Substitutions in a nanobody modelled against a Dinghuibacter T9SS type A sorting domain

The target, from a Dinghuibacter T9SS type A sorting domain-containing protein: MAPHRLYAQTSPLPNPDESEKVVKVYPVPAVTFVNFEFQKDYDKSNSLVIYNFIGKKVYETVSMPAKLTLNVSDYYRGLYIYQVRNKTGEIIDSGKFLVTK

The starting nanobody, 117 residues long: QVQLVESGGGLVQSGDSLRLSCTASGRTSGLVLMGWYRQAPGKRRELVADILITGMPFYADSVKGRFTISRDNTKDTVYLQMNSLKPEDTAVYYCNAFNQDEEEEYWGKGTQVTVSS

This is the structural model for those sequences.
Amino acid sequence: MAPHRLYAQTSPLPNPDESEKVVKVYPVPAVTFVNFEFQKDYDKSNSLVIYNFIGKKVYETVSMPAKLTLNVSDYYRGLYIYQVRNKTGEIIDSGKFLVTK
Amino acid sequence: QVQLVESGGGLVQSGDSLRLSCTASGRTSGLVLMGWYRQAPGKRRELVADILITGMPFYADSVKGRFTISRDNTKDTVYLQMNSLKPEDTAVYYCNAFNQDEEEEYWGKGTQVTVSS
């Protein structure tokens, strides 16, 4: 069964399986702010890295709060990729968000 | 509108290699990210690898060192070279792409990869 094939335009950002997300990212698209909010298993030693669509690291923290609100008003319009890692460096969540103006 | 067509899936034995391809057609200017997700029965869809238009790749920890993602921007095609396959790699693999200009995400229909022990 492959019901996703018929309507590719229906897949929003961020990641497709929202029920398993450790971190909820909103709003998408973001204009002024984007929130990274832990839904479960928060640990203060978790880190966040954000890359722009040419692969440049534009944000990094090694101790993110349970809800991080990031000001993106000075970010260029476009796609961004994020990775959340635990203290041993394992990726516990990743995804994409869009900044628009 | 973008259409994504995968190929290269199949049945192989543990330790074998497979190479997946996915070609985009339609309004393909602006495809800044292409990649692969997979979904095994009873499991959630997970990222396998993404690659930016600049060639910078991102891998899930479970495949790093065994899988290699690449893209040919002149053909709007993304590849996944899967080496040292394990039974736990068994899944439907879905091509994924994001068009920055259209601000839209696209999915392929998926291709089955089955790795027997």
């Amino acid at each position: 069964m492959a019901p996703h094939r018929l309507y590719a335009q229906t897949s929003p950002l961020p990641n497709p399986d929202e029920s398993e997300k450790v971190v909820k990212v909103y709003p998408v698209p973001a204009v002024t702010f984007v929130n990274f909010e832990f839904q479960k298993d928060y640990d203060k030693s978790n880190s966040l890295v954000i890359y722009n669509f040419i692969g440049k690291k534009v944000y990094e923290t090694v101790s993110m709060p349970a809800k991080l609100t990031l000001n993106v008003s000075d970010y260029y319009r476009g796609l961004y990729i994020y990775q959340v890692r635990n203290k041993t460096g394992e990726i516990i969540d990743s995804g994409k968000f869009l900044v628009t103006k | 509108q973008v259409q994504l067509v995968e190929s290269g899936g199949g049945l192989v034995q543990s330790g074998d290699s497979l190479r997946l391809s996915c070609t985009a057609s339609g309004r393909t200017s602006g495809l800044v990210l292409m990649g692969w997700y997979r979904q095994a029965p009873g499991k959630r869809r997970e990222l396998v690898a993404d690659i930016l238009i600049t060639g910078m790749p991102f891998y899930a920890d479970s495949v790093k060192g065994r899988f290699t993602i690449s893209r040919d921007n002149t053909k709007d095609t993304v590849y996944l070279q899967m080496n040292s396959l394990k039974p736990e790699d068994t899944a439907v693999y879905y091509c994924n792409a994001f068009n920055q200009d259209e601000e839209e995400e696209y999915w392929g229909k998926g291709t089955q990869v089955t790795v027997s022990s």

The site combines a hydrophobic strand surface (target Y51, L79, I81 and L98) with adjoining loop residues (target F53 and I54). Charges lie at target R77 and K96 and, nearer the N-terminus, at target D17 and E20. Numbering is sequential along each chain and follows no antibody scheme, and residues are the nanobody's unless marked as the target's.

All structures and binding effects described here are computed, not measured. Each design is made from and compared with the parent, the best design up to that point.

1. The first design combines L33N, M56P and N96G. In CDR1, L33 packs against target L79, I81 and K96; in CDR2, M56 lies on target Y51 and G55; in CDR3, N96 grazes target K96. Predicted affinity falls sharply, and no reliable pose emerges. A polar amide probably suits the hydrophobic strands poorly, though proline and glycine could also disturb the backbone.

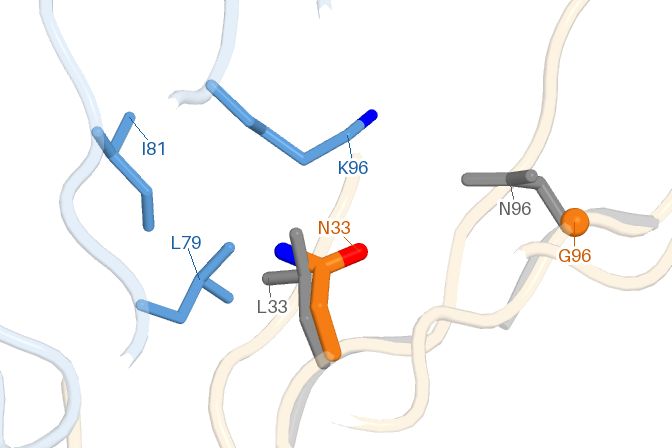
L33N and N96G, overlaid on the parent's pose near target L79, I81 and K96, with old side chains gray, new ones orange and target residues blue. Here and below, any dashes link polar atoms that lie close in one sampled model; the text follows the consensus of the predictions, so the two can differ.

2. V32Y, L52I and F98L alter a hydrophobic residue in each CDR. V32 contacts target F53 and L79, L52 contacts target F53 and I81, and F98 contacts target L13, L79 and L98. The result is a large fall in predicted affinity, with no dependable placement of the nanobody. All three replacements can pack against nonpolar groups, so size and shape may be the difficulty.

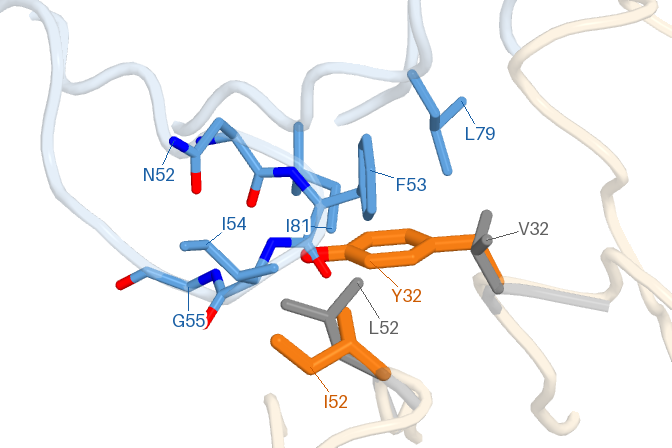
L52I and V32Y, overlaid on the parent's pose near target F53, L79 and I81.

3. F98G removes the ring that rests on the target's leucines, and D101L replaces a CDR3 residue in marginal contact with target R77. Predicted affinity falls steeply, and the binding mode is unresolved. Lost aromatic packing is a plausible cause, although it cannot be separated from the loss of the aspartate.

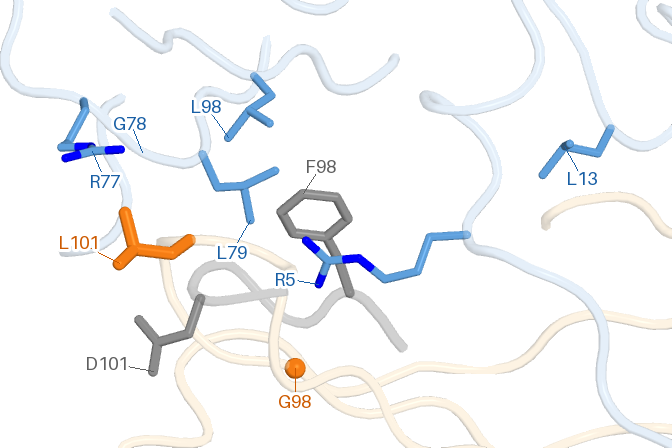
F98G and D101L with target L13, R77, L79 and L98.

4. L52S and M56T place small hydroxyl side chains in CDR2, where L52 covers target F53 and I81 and M56 reaches target Y51 and G55. Predicted affinity falls far below the parent's, and no pose is trustworthy. The shorter, more polar residues probably leave this nonpolar patch poorly covered.

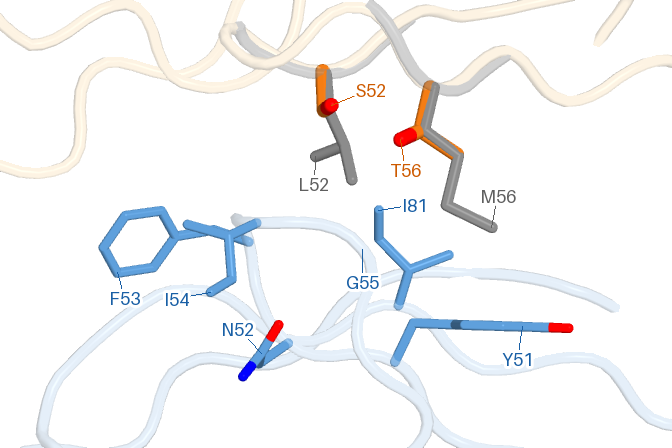
L52S and M56T, overlaid on the parent's pose near target Y51, F53, G55 and I81.

5. I53Y and E105W introduce aromatic rings. I53 in CDR2 only brushes target F53, while E105 in CDR3 forms a salt bridge with target K96. Predicted affinity rises, and this design becomes the parent. In a shifted pose, Y53 packs on target F53 and I54, W105 on target L79 and K96, and W107 on target L13. D50 now pairs with target K96, so the added packing may come at little electrostatic cost.

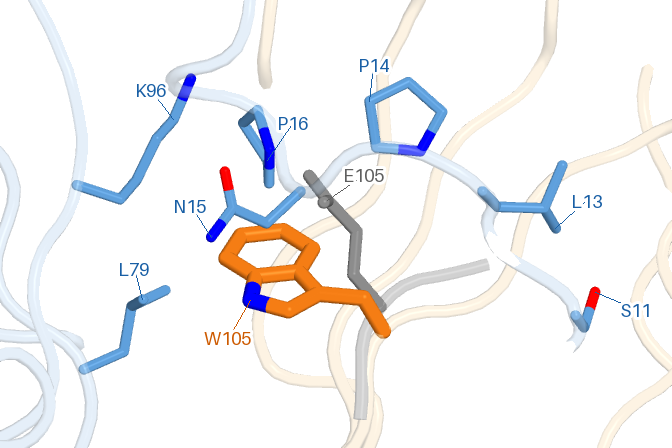
E105W with target L13, P16, L79 and K96.

6. Q100N and E103L both lie in CDR3. Q100 packs on target F53 and G78 and hydrogen-bonds to the backbone of target R77 and L79, while E103 forms a salt bridge with target R77. Again predicted affinity rises, and both substitutions are carried forward. N100 keeps the packing and the bond to target L79, and L103 lies against target R77 and G78. Framework Y37 and R45 gain contacts along target P16 to E18, while W107 leaves target L13. Nonpolar packing may serve as well as an exposed salt bridge here, though neither substitution is tested alone.

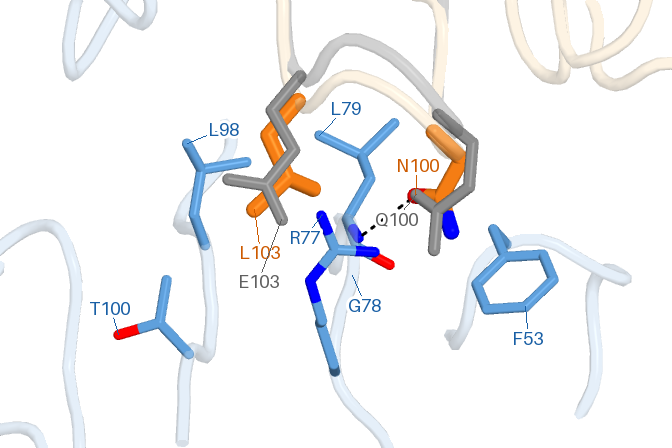
Q100N and E103L with target F53, R77, G78 and L79.

7. F58Y and F98Y each add a hydroxyl to a ring. F58 in CDR2 sits on target Y51 and I81, and F98 on target L79 and L98. Small as the changes are, predicted affinity falls heavily and no credible pose is found. One or both sites may lack room or a hydrogen-bond partner for the hydroxyl.

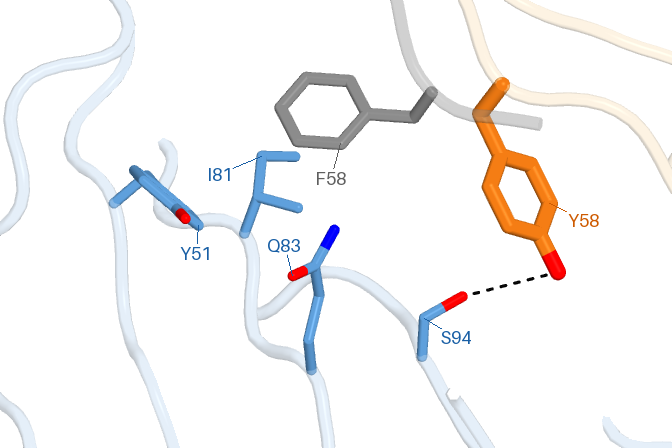
F58Y with target Y51, I81, Q83 and S94.

8. Y53L removes the ring contacting target F53 and I54, while L103F enlarges the residue on target R77 and G78. Predicted affinity falls, and the parent stays. The pose shifts, with F103 reaching additionally to target L98, V99 and T100 and L53 retaining only target F53. V32 and L33 gain some packing, but Y37 loses target P16 and D17 and its hydrogen bond to target K96. The losses appear to outweigh the wider reach of F103.

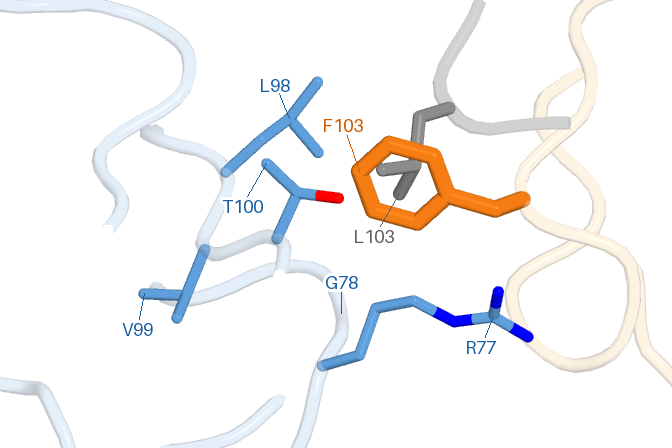
L103F with target R77, G78, L98, V99 and T100.

9. V32L lengthens a side chain touching target F53, and Y106T replaces a CDR3 residue with no persistent target contact. A large fall in predicted affinity follows. L32 adds target L79 and L103 adds target L98, but Y53 loses target F53 and I54, and R44 loses target S19. The leucine may crowd the area around target F53, or Y106 may help support CDR3.

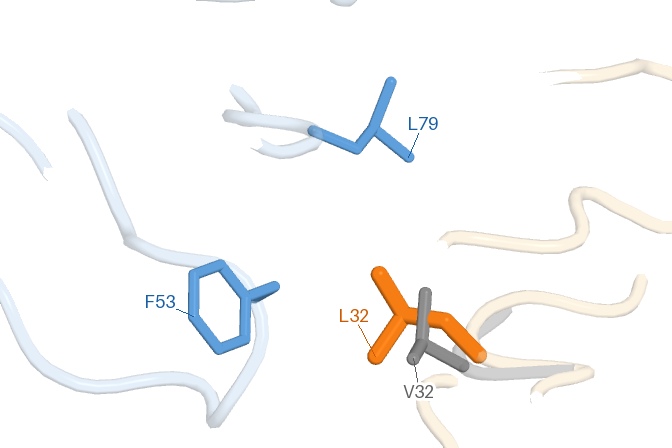
V32L with target F53 and L79.

10. L33F enlarges the residue on target L79, and F58Y again modifies the ring on target Y51 and I81. Predicted affinity falls sharply, leaving no well-defined complex. This is the second poor result involving Y58, but the bulk of F33 could equally be responsible.

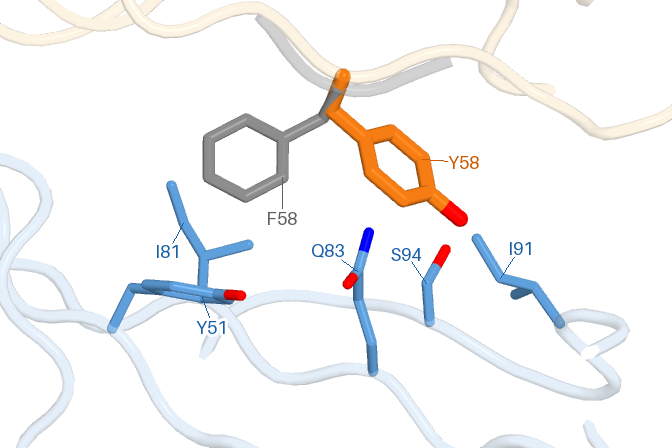
F58Y, overlaid on the parent's pose near target Y51, I81 and S94.

11. L33A, T54S and Y59R come together. L33 packs on target L79, T54 both packs on target I54 and hydrogen-bonds to its backbone, and Y59 grazes target I91. Predicted affinity falls by a wide margin. A33 and S54 keep only faint contact with their partners, R59 has no steady one, and Y53 comes away from target F53 and I54. Trimming side chains appears to loosen the interface, and the methyl of T54 may help position its hydroxyl.

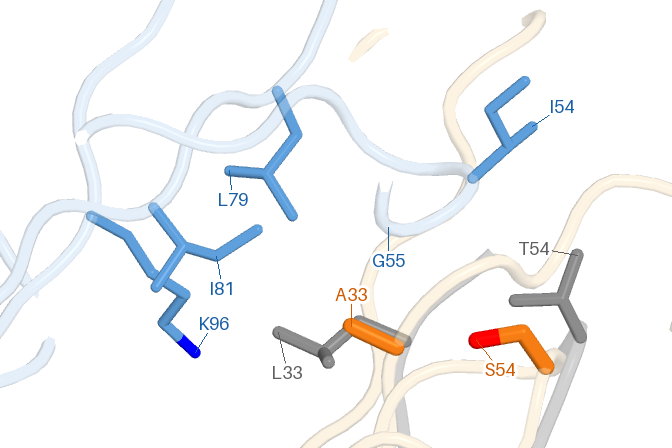
T54S and L33A with target I54, L79 and I81.

12. L33R puts a charge in place of the leucine on target L79, and T54I removes the hydroxyl that bonds to the backbone of target I54. The fall in predicted affinity is large, and the pose is uncertain. Arginine would bring positive charge near target K96, and isoleucine has no side-chain hydrogen-bond donor, so either could contribute.

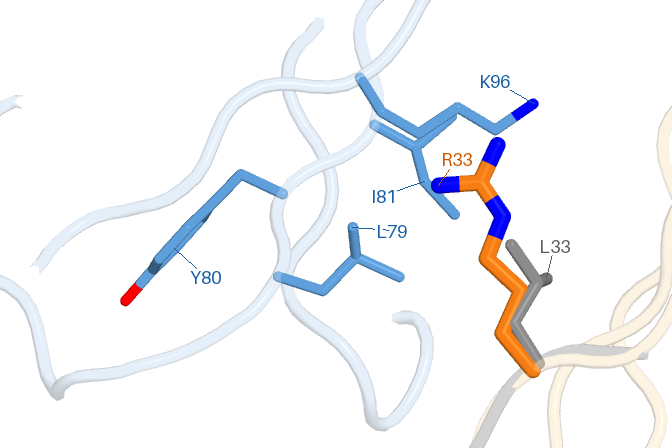
L33R, overlaid on the parent's pose near target L79, I81 and K96.

13. M56K and E104R are combined with W105E, which restores the starting glutamate. M56 contacts target Y51 and G55, E104 has no steady partner, and W105 now packs on target L13, P16, L79 and K96. Predicted affinity rises, giving a new parent. K56 keeps the methionine's contacts, presumably through its aliphatic stem. R104 remains free, and E105 merely brushes target Q9 and N15. As the pose shifts, L33 regains target I81 and K96 and R44 gains target E20, while Y37 and R44 give up packing along target P16 to E18. Removing the tryptophan may let L33 settle, but the contacts do not show which substitution matters.

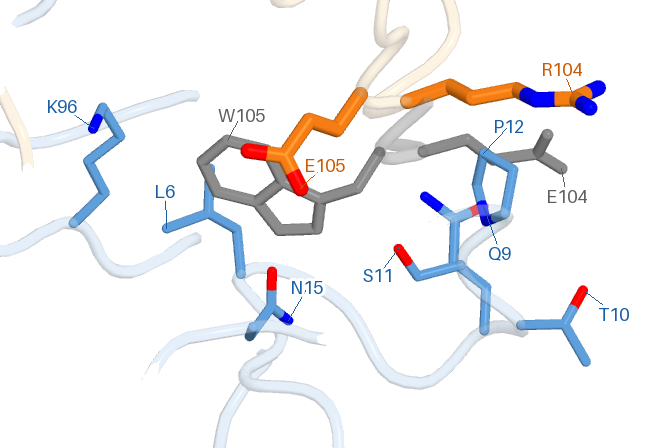
W105E and E104R with target Q9, N15 and K96.

14. F58L and Y59F change adjacent CDR2 residues, and N100S shortens one in CDR3. F58 packs on target Y51 and I81, and Y59 grazes target I91. N100 touches target F53 and hydrogen-bonds with target R77 and the backbone of target L79. Predicted affinity falls steeply, without a reliable pose. Leucine may cover less than the ring, and serine may be too short to reach the target's backbone.

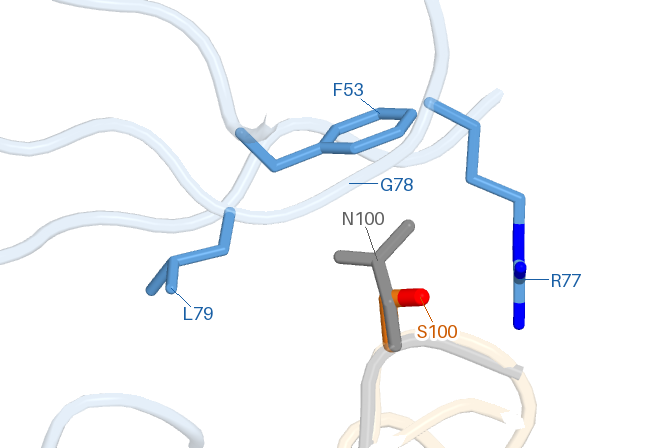
N100S, overlaid on the parent's pose near target F53, R77 and L79.

15. F98V, N100D and L103S alter CDR3. F98 rests on target L79 and L98, N100 bonds to the backbone of target L79, and L103 packs on target Y7, R77 and G78. Predicted affinity falls far, and the nanobody cannot be placed with confidence. Valine and serine offer less nonpolar surface, and aspartate lacks the amide donor of asparagine, so the loop probably loses several means of attachment.

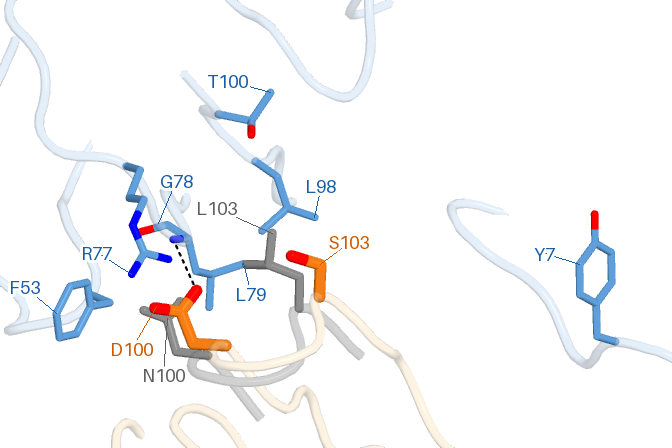
N100D and L103S with target Y7, R77, G78 and L79.

16. L33K, L52K and F58Y change residues that converge on target I81. L33 also contacts target L79 and K96, L52 target F53, and F58 target Y51. Predicted affinity falls sharply, and no convincing pose remains. Burying lysine charges on this hydrophobic surface is likely to be costly, whatever Y58 contributes.

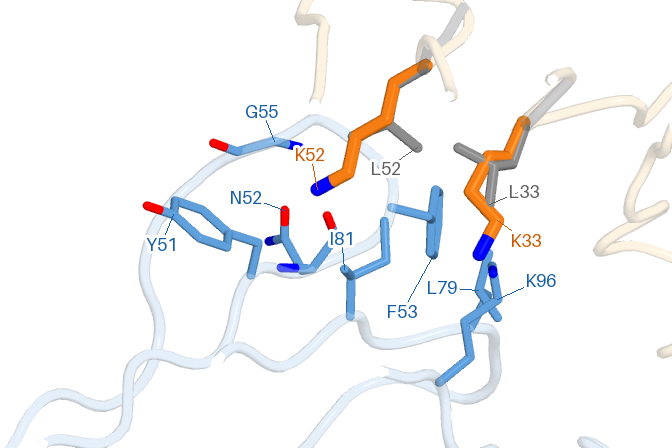
L52K and L33K, overlaid on the parent's pose near target F53, L79, I81 and K96.

17. L52I changes the branching of the residue on target F53 and I81, and R104T replaces one without a steady contact. Predicted affinity falls, so neither is kept. In a shifted pose, I52 retains both partners and adds target I54, T104 grazes target H4, and Y53 loses target F53. Isoleucine may disturb the neighbouring ring, although an effect from the lost charge at 104 remains possible.

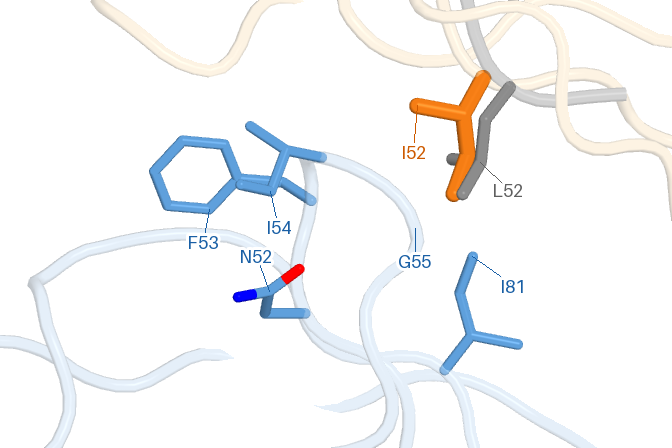
L52I with target F53, I54 and I81.

Design 13 is the best overall. It differs from the start by I53Y, M56K, Q100N, E103L and E104R, has a confidently modelled interface, and is far higher in predicted affinity.

Its sequence: QVQLVESGGGLVQSGDSLRLSCTASGRTSGLVLMGWYRQAPGKRRELVADILYTGKPFYADSVKGRFTISRDNTKDTVYLQMNSLKPEDTAVYYCNAFNNDELREYWGKGTQVTVSS

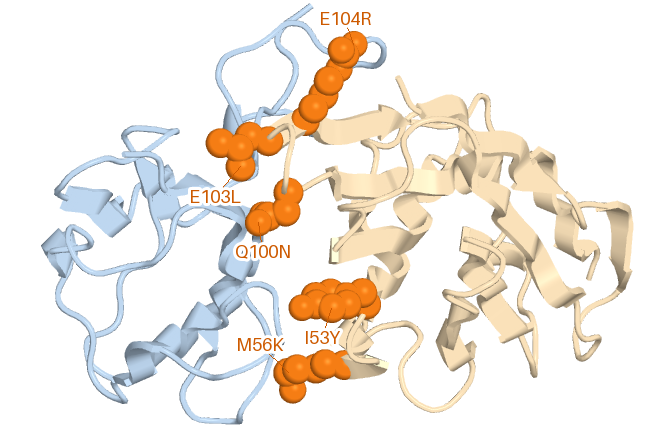
The final complex, with the target pale blue, the nanobody pale orange and the side chains that differ from the start as orange spheres.

The predictions favor close-fitting hydrophobic cover of target Y51, F53, L79, I81 and L98, supplied by V32, L33, L52, F58 and F98. Every design that alters one of these five nanobody residues falls in predicted affinity, though always with other substitutions present. Around this core, they favor an aromatic ring at 53 against target F53 and I54, a long side chain at 56, and leucine at 103 beside target R77.

The favored polar contacts are hydrogen bonds from T54 and N100 to the backbone of target I54 and L79, Y37 and D50 engaging target K96, and R44 pairing with target D17 and E20. The best design needs neither the original salt bridge at 103 nor tryptophan at 105. The predictions argue against charges, added hydroxyls or changes of size in the hydrophobic core, and against substitutions that pull Y53 away from target F53, even when they add contacts elsewhere.